# Nanobody substitutions against adenosylmethionine decarboxylase

The target is adenosylmethionine decarboxylase from Bacteroidota, an enzyme of polyamine biosynthesis.

Target sequence: MNYTPGLHVLAEISTDATHLLADYAPLRQFYAERIGAYGLQAVGEVFHPFEGGGFTGVICLTESHLAVHTWPEFGLLTFDVYLSNFRRVNDGKARHLLEDTLSFFKATRYTSHEVRR

Starting nanobody (VHH): EVQLLESGGGLVQAGDSLRLSCAASGRTSDIRATGWFRQAPGKEREFVAAIYRLSGYTYYADSVKGRFTISRDNAKNTVYLQMNSLKPEDTAIYYCAASEGPDYDDYPEEEWYDYWGQGTQVTVSS

Modelled complex:
């Protein structure tokens, strides 16, 4: 059996809905539901708010990770999800998590990149 | 509710190109993905291509990969299928379909799609 690279999806997302960039609680709940719906499993998470606004969130998955970092002062967040393909193909879930994130934050513009690793 | 209207079908010769359009109206912000399916006479309807509305990710059936390109213009609520290097076996009624659902890995399956257009005929003569 050869190692099959996973898919790492990275994005820089702009939004006018800056209130969504300030409070991590709605996003944490949203990702818990999405992760469950995709049959993924979270084994730990850290969400850290910053004085003055913004937060960092990282979710550790049995099949790698998902992370968001917000910048309300720029109307901007960075997103990345890396899902392994070791036991099953998860590429579609990684891509759909980007689609879900764009919808949650009401994205006005974004750029994205995919990396195999 | 969402309504879909296909256009751009017609009669062409092998090797020609056509561009199909799928205009969406109604509650278009609920659409997660738009797909094209086709049905040749006497055959089952088959998946051609799909595009996700926000991310723009695209997927293609093997039979059309490299020849067909799906794209979208969200400002016009329109999805396009550019069909190049057409072959007689591409002859079919082409249907546009849209989905609101979260079941992302089922995009080639008809059951995934909530709304359907009436179809547009594409005929490719040799």
């Amino acid at each position: 059996m050869n190692y099959t690279p996973g898919l790492h999806v990275l994005a820089e997302i702009s939004t006018d809905a800056t209130h969504l960039l300030a409070d991590y609680a709605p996003l944490r709940q949203f990702y818990a539901e999405r992760i469950g719906a995709y049959g993924l499993q979270a084994v730990g998470e850290v969400f850290h708010p910053f004085e003055g606004g913004g937060f960092t969130g990282v979710i550790c998955l049995t099949e790698s990770h998902l992370a968001v970092h917000t910048w309300p002062e720029f109307g901007l967040l960075t997103f990345d999800v890396y899902l392994s393909n070791f036991r099953r193909v998860n590429d579609g879930k990684a891509r759909h998590l980007l689609e879900d994130t764009l919808s949650f934050f009401k994205a006005t513009r974004y750029t994205s990149h995919e990396v195999r690793r | 509710e969402v309504q879909l209207l296909e256009s751009g079908g017609g009669l062409v010769q092998a090797g020609d190109s056509l561009r199909l359009s799928c205009a969406a109206s109604g509650r278009t912000s609920d659409i997660r993905a738009t797909g094209w399916f086709r049905q040749a006479p006497g055959k089952e309807r088959e998946f051609v291509a799909a595009i996700y509305r926000l991310s723009g990710y695209t997927y293609y059936a093997d039979s059309v990969k490299g020849r067909f390109t799906i794209s979208r213009d969200n400002a016009k609520n329109t999805v396009y299928l550019q069909m190049n290097s057409l072959k007689p076996e591409d002859t079919a009624i082409y249907y546009c379909a849209a989905s609101e659902g979260p079941d992302y890995d089922d995009y080639p399956e008809e059951e995934w799609y909530d709304y359907w257009g009436q179809g547009t005929q594409v005929t490719v003569s040799s």

The site is largely helical. At the start, the nanobody's CDR2 loop gathers around target E99, R32 in CDR1 forms a salt bridge with target D100, and Y104 in CDR3 rests against target Y38, G92, K93 and H96.

All structures and binding outcomes here come from computation, not measurement. Numbering runs sequentially along each chain, and residues belong to the nanobody unless marked as the target's. Each design is built on and compared with the incumbent, the best design so far.

## L54Y and D103W

L54Y with D103W is expected to reduce affinity. L54 lies against target E99, L102 and S103, while D103 has no lasting contact. Both replacements add aromatic bulk, but the variant cannot be placed reliably, so the cause is unclear.

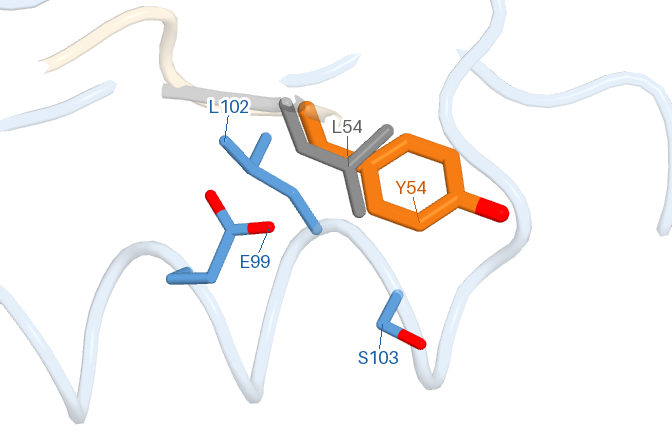
L54Y beside target E99, L102 and S103, with the old side chain gray, the new one orange and target residues blue. Here and below, any dashes link polar atoms that lie close in one sampled model; the discussion ignores those that don't recur across predictions.

## Y57L and Y104K

The modelled interaction gets weaker with Y57L and Y104K. Y57 touches target R95 and L98 and hydrogen-bonds to target E114. Leucine lacks that hydroxyl, and lysine may bring unwelcome positive charge near target K93, though no dependable pose confirms either explanation.

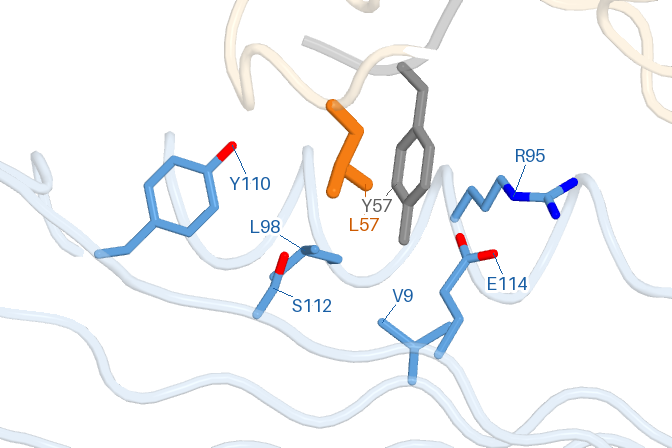
Y57L among target R95, L98, Y110 and E114.

## R32I and L54I

R32I plus L54I is predicted to destabilize the complex severely. Isoleucine cannot reproduce the salt bridge to target D100, and at 54 it branches close to a backbone that hydrogen-bonds to target E99. The resulting geometry is uncertain.

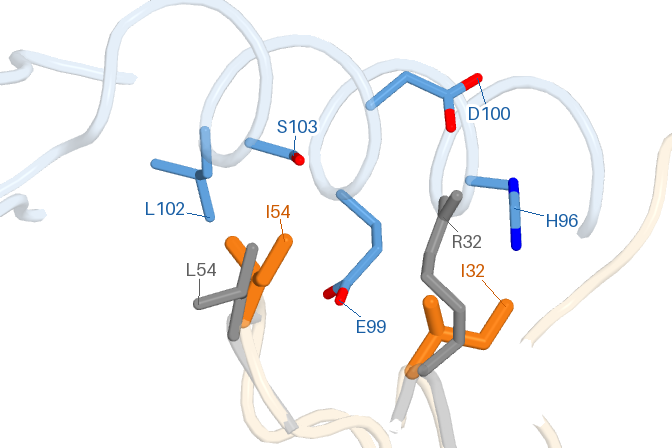
R32I and L54I laid onto the earlier pose, near target H96, E99 and D100.

## R53H and Y59Q

R53H and Y59Q are expected to hurt badly. R53 only grazes target E99, as Y59 does target R95, and the variant has no clear placement. Such light contacts do not explain the loss.

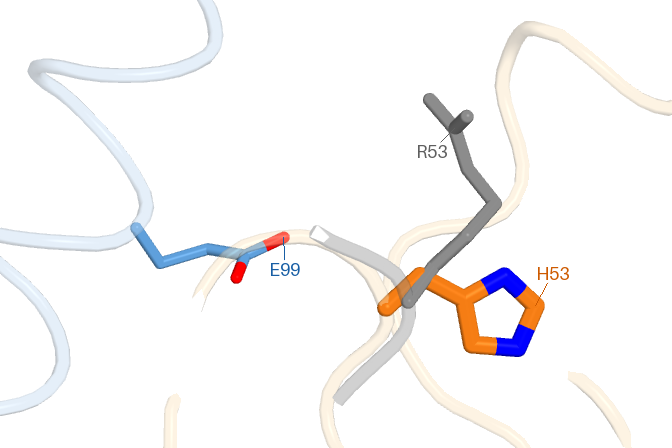
R53H laid onto the earlier pose beside target E99.

## S55M, Y57I and D103W

Together, S55M, Y57I and D103W are expected to enhance affinity, and all three enter the incumbent. M55 gives up serine's side-chain hydrogen bond to target E99 and its backbone bond to target Y110, but reaches target L98 and L102. I57 trades the tyrosine's contacts for target H96, to which Y59 now hydrogen-bonds. W103 gains target R34 and A37. Added nonpolar contact plausibly outweighs the lost bonds, although no single substitution can take the credit.

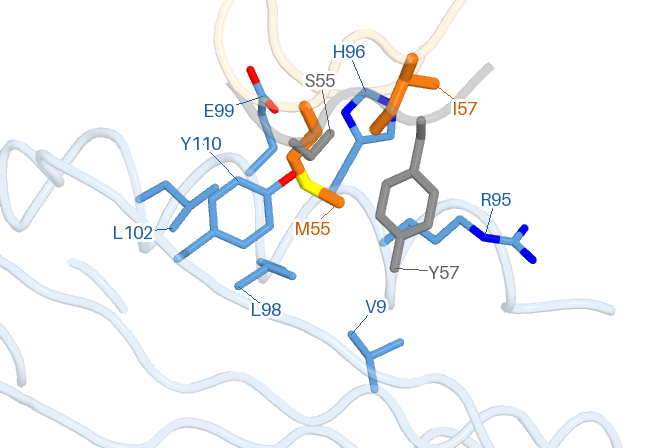
S55M and Y57I with target H96, L98, E99 and L102.

## R32I and Y52T

Combining R32I with Y52T weakens the modelled interaction. The salt bridge to target D100 disappears. T52 hydrogen-bonds to target E99 but loses the ring's contact with target H96, which I57 also leaves. One new bond apparently cannot cover these losses.

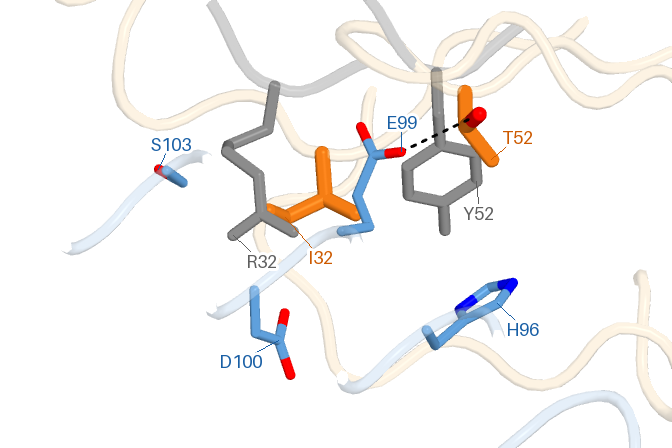
R32I and Y52T near target H96, E99 and D100.

## L54F and I57V

L54F with I57V is expected to reduce affinity sharply. Phenylalanine enlarges the side chain beside target L102, while valine shortens the one resting on target H96. Without a trustworthy pose, either could be responsible.

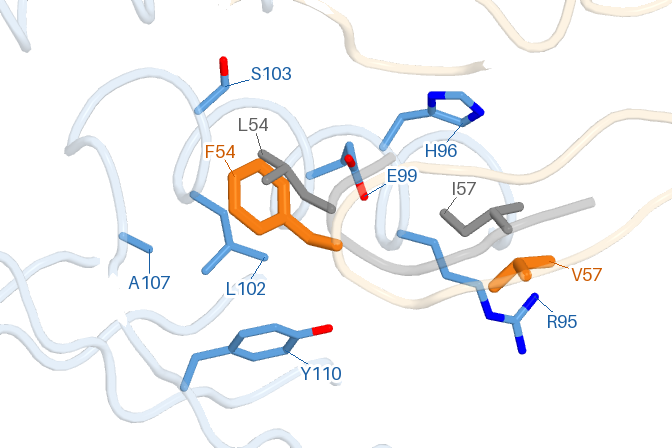
L54F and I57V beside target H96, E99 and L102.

## L54A and M55W

L54A and M55W are predicted to destabilize the complex greatly. Both original residues touch target E99 and L102. Alanine may leave a gap, and rigid tryptophan may not fit where methionine bends, but the new contacts are unresolved.

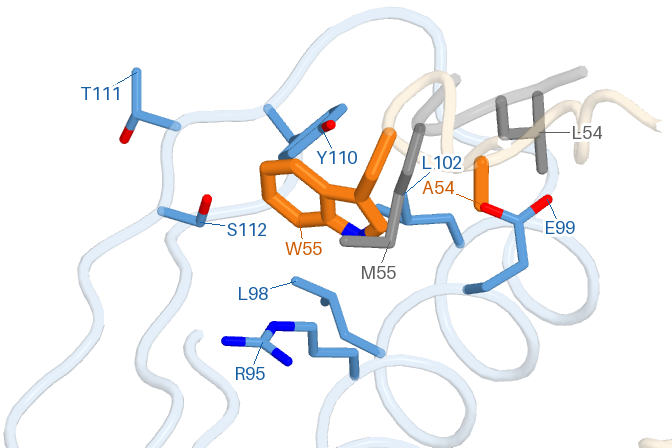
L54A and M55W laid onto the earlier pose, near target L98, E99 and L102.

## L54M and P102I

With L54M and P102I, the modelled interaction gets stronger, and both are carried forward. M54 keeps leucine's contacts, and neither residue at 102 steadily touches the target. R53 gains a backbone hydrogen bond to target E99, while R32 leaves target S103. A subtle loop adjustment may be responsible, since the substituted residues' own contacts explain little.

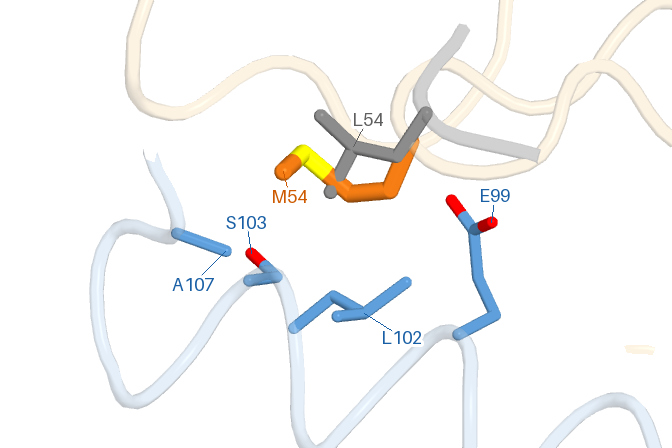
L54M with target E99, L102, S103 and A107.

## Y52W, Y59L and Y104H

Y52W, Y59L and Y104H are expected to hurt considerably. W52 still meets target H96 and E99, but L59 loses the hydrogen bond to target H96. H104 merely brushes target A37, abandoning the patch around target Y38. The losses at 59 and 104 seem the likelier causes.

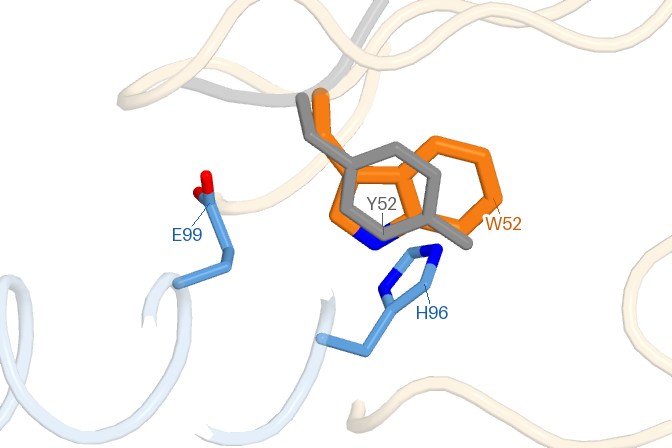
Y52W against target H96 and E99.

## M54Y and D106N

M54Y with D106N leaves predicted affinity about the same, so the incumbent stays. Y54 adds contact with target A107 and a backbone hydrogen bond to target Y110, while position 106 remains off the interface. W103 loses target Y38, possibly offsetting the gains.

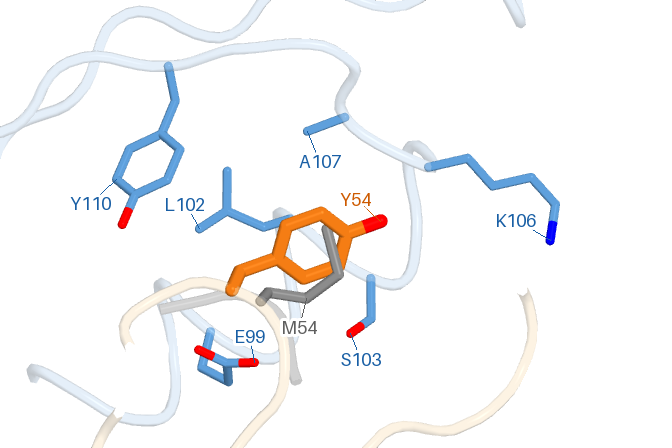
M54Y among target E99, L102, A107 and Y110.

## M55S and W103D

The reversions M55S and W103D make the modelled interaction much weaker. They remove side chains that cover target L98 and L102 and, in this incumbent, target A37 and Y38. No reliable pose emerges, but the result fits a need for nonpolar contact.

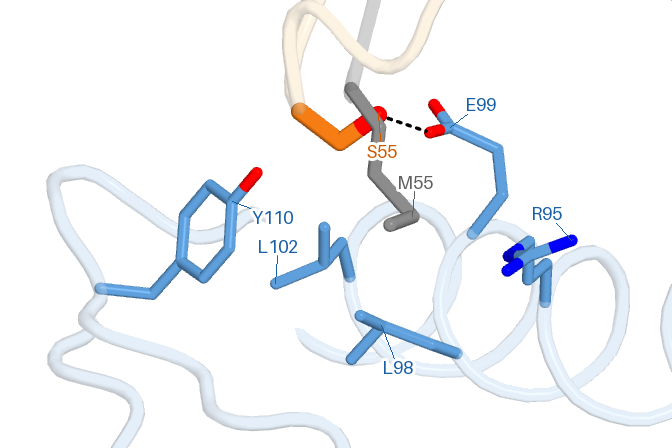
M55S beside target L98, E99 and L102.

## M54L and W103D

M54L plus W103D is expected to reduce affinity substantially. L54 retains methionine's contacts, though R53 loses its backbone bond to target E99. D103 exchanges tryptophan's packing for a salt bridge with target R34. That charge pair may be a poor substitute because it competes with water.

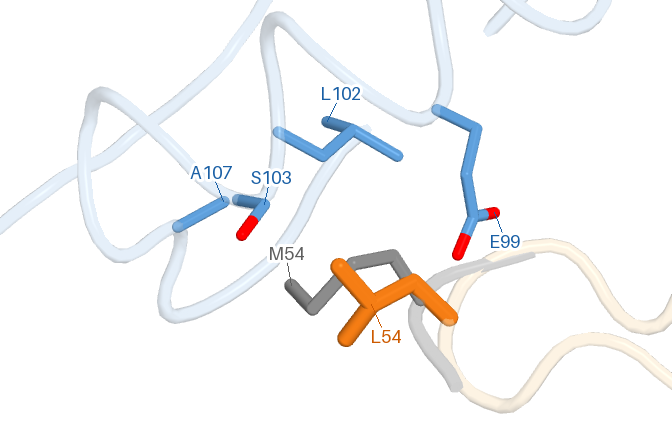
M54L near target E99, L102, S103 and A107.

## Y52R and M54L

Y52R and M54L are predicted to destabilize the complex markedly. Arginine could in principle pair with target E99, but it removes the ring lying on that residue and target H96, and the pose becomes uncertain. Earlier incumbents accommodate L54, so suspicion falls mainly on R52.

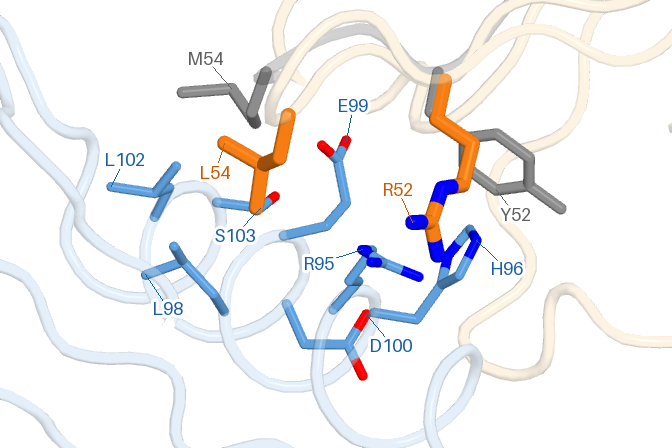
Y52R and M54L laid onto the earlier pose, near target H96, E99 and L102.

## I31T and M54Y

I31T with M54Y is predicted to stabilize the complex, giving a new incumbent. Y54 again reaches target A107 and bonds through its backbone to target Y110. It now also packs against target Y110 and hydrogen-bonds to the backbone of target A107. M55 adds target R95 and Y110, while W103 leaves target A37 and Y38 and sits against target F30, R34, D100 and S103.

Position 31 has no steady contact before or after. Since M54Y brings no gain alongside D106N, either T31 helps indirectly or N106 masks a benefit.

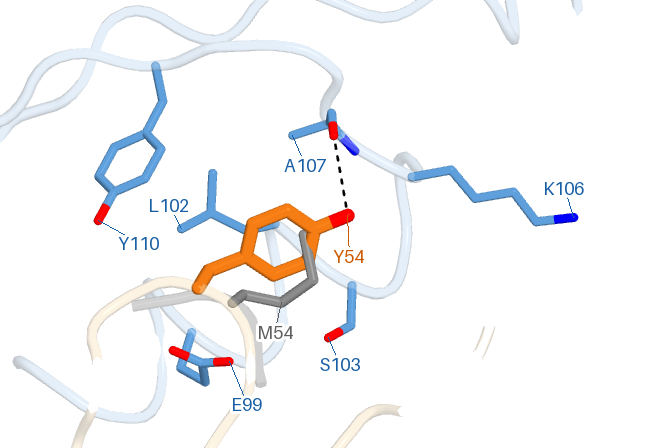
M54Y with target L102, S103, A107 and Y110.

## Y54L and M55S

Under Y54L and M55S, the modelled interaction gets far weaker. L54 loses target A107 and Y110, and S55 recovers its hydrogen bonds but sheds most of its packing. The nanobody shifts, restoring the R32 salt bridge to target D100 while I57 and Y59 lose contacts with target H96. Polar gains again seem unable to replace close packing.

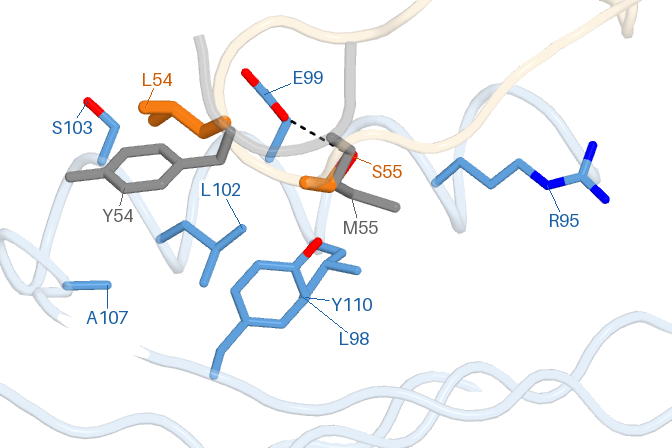
Y54L and M55S among target L98, E99, L102, A107 and Y110.

## Y52F and W103S

Y52F with W103S is expected to hurt. F52 preserves the ring's contacts, whereas S103 replaces broad packing with a hydrogen bond to target R34. Y54 and M55 also stop packing against target Y110. Losing tryptophan is the likelier cause, though the missing hydroxyl at 52 may contribute.

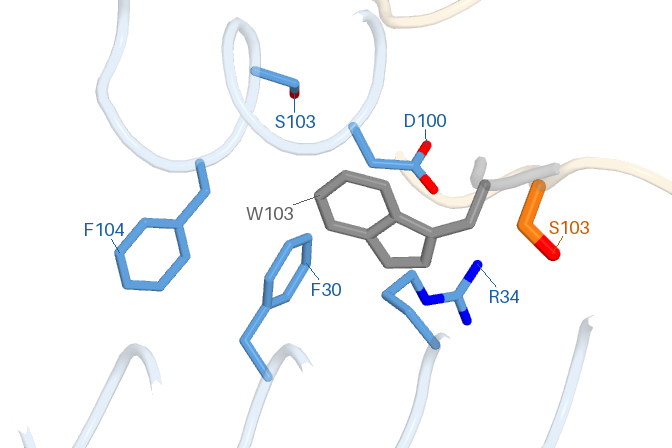
W103S beside target F30, R34, D100 and S103.

## Y54S, Y104H and D105H

Y54S, Y104H and D105H are expected to reduce affinity greatly. Serine is probably too short to reach target A107, and histidine replaces a tyrosine lying on target Y38 and H96. D105 only skims target A37. The variant's placement is too uncertain to separate these effects.

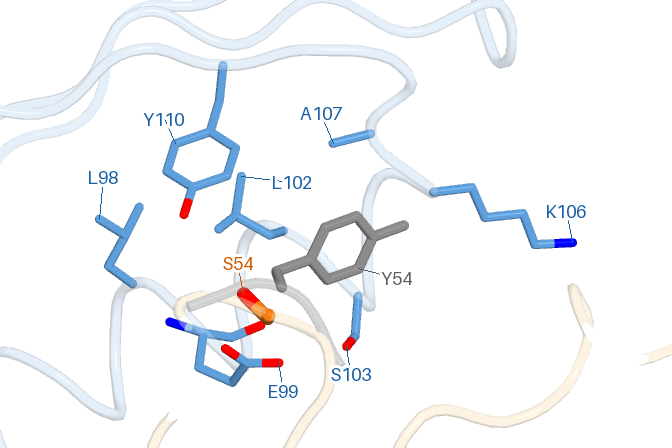
Y54S laid onto the earlier pose, near target E99, L102, A107 and Y110.

## I31T, L54Y, S55M, Y57I, P102I and D103W together

The best design overall carries these six substitutions, and its modelled interaction is far stronger than the starting nanobody's, with a confidently predicted interface.

Final sequence: EVQLLESGGGLVQAGDSLRLSCAASGRTSDTRATGWFRQAPGKEREFVAAIYRYMGITYYADSVKGRFTISRDNAKNTVYLQMNSLKPEDTAIYYCAASEGIWYDDYPEEEWYDYWGQGTQVTVSS

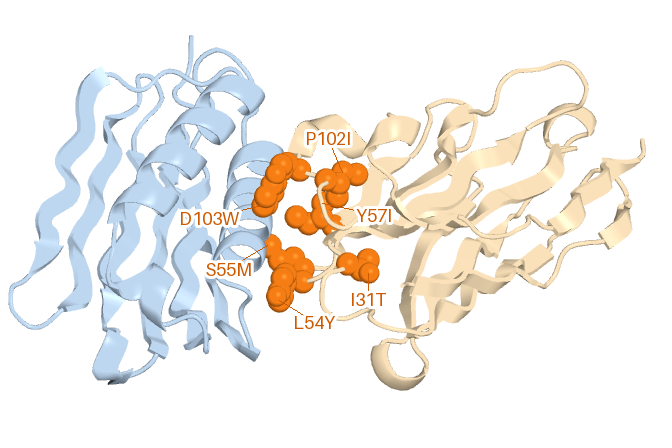
The whole final complex, with the target pale blue, the nanobody pale orange and side chains that differ from the start as orange spheres.

## What this target wants

The predictions favor a CDR2 whose backbone at 53 to 55 hydrogen-bonds to target E99 while its side chains cover the neighboring nonpolar surface. That means tyrosine at 54, reaching target A107 and Y110, and flexible methionine at 55, over target L98 and L102. Around target H96, they favor an aromatic ring at 52, isoleucine at 57 and a hydrogen-bonding tyrosine at 59. In CDR3, they favor tryptophan at 103 near target F30 and R34, and tyrosine at 104 against target Y38. R32 appears worth keeping even though its salt bridge is absent from the final model, and any benefit from T31 or I102 is probably indirect.

The predictions disfavor small side chains at 54, serine or tryptophan at 55, small polar residues at 103, loss of the ring at 52, and histidine or lysine at 104. Because every design changes several residues, these preferences are inferences. The recurring pattern is that variants trading broad packing for a hydrogen bond or salt bridge are predicted to bind more weakly.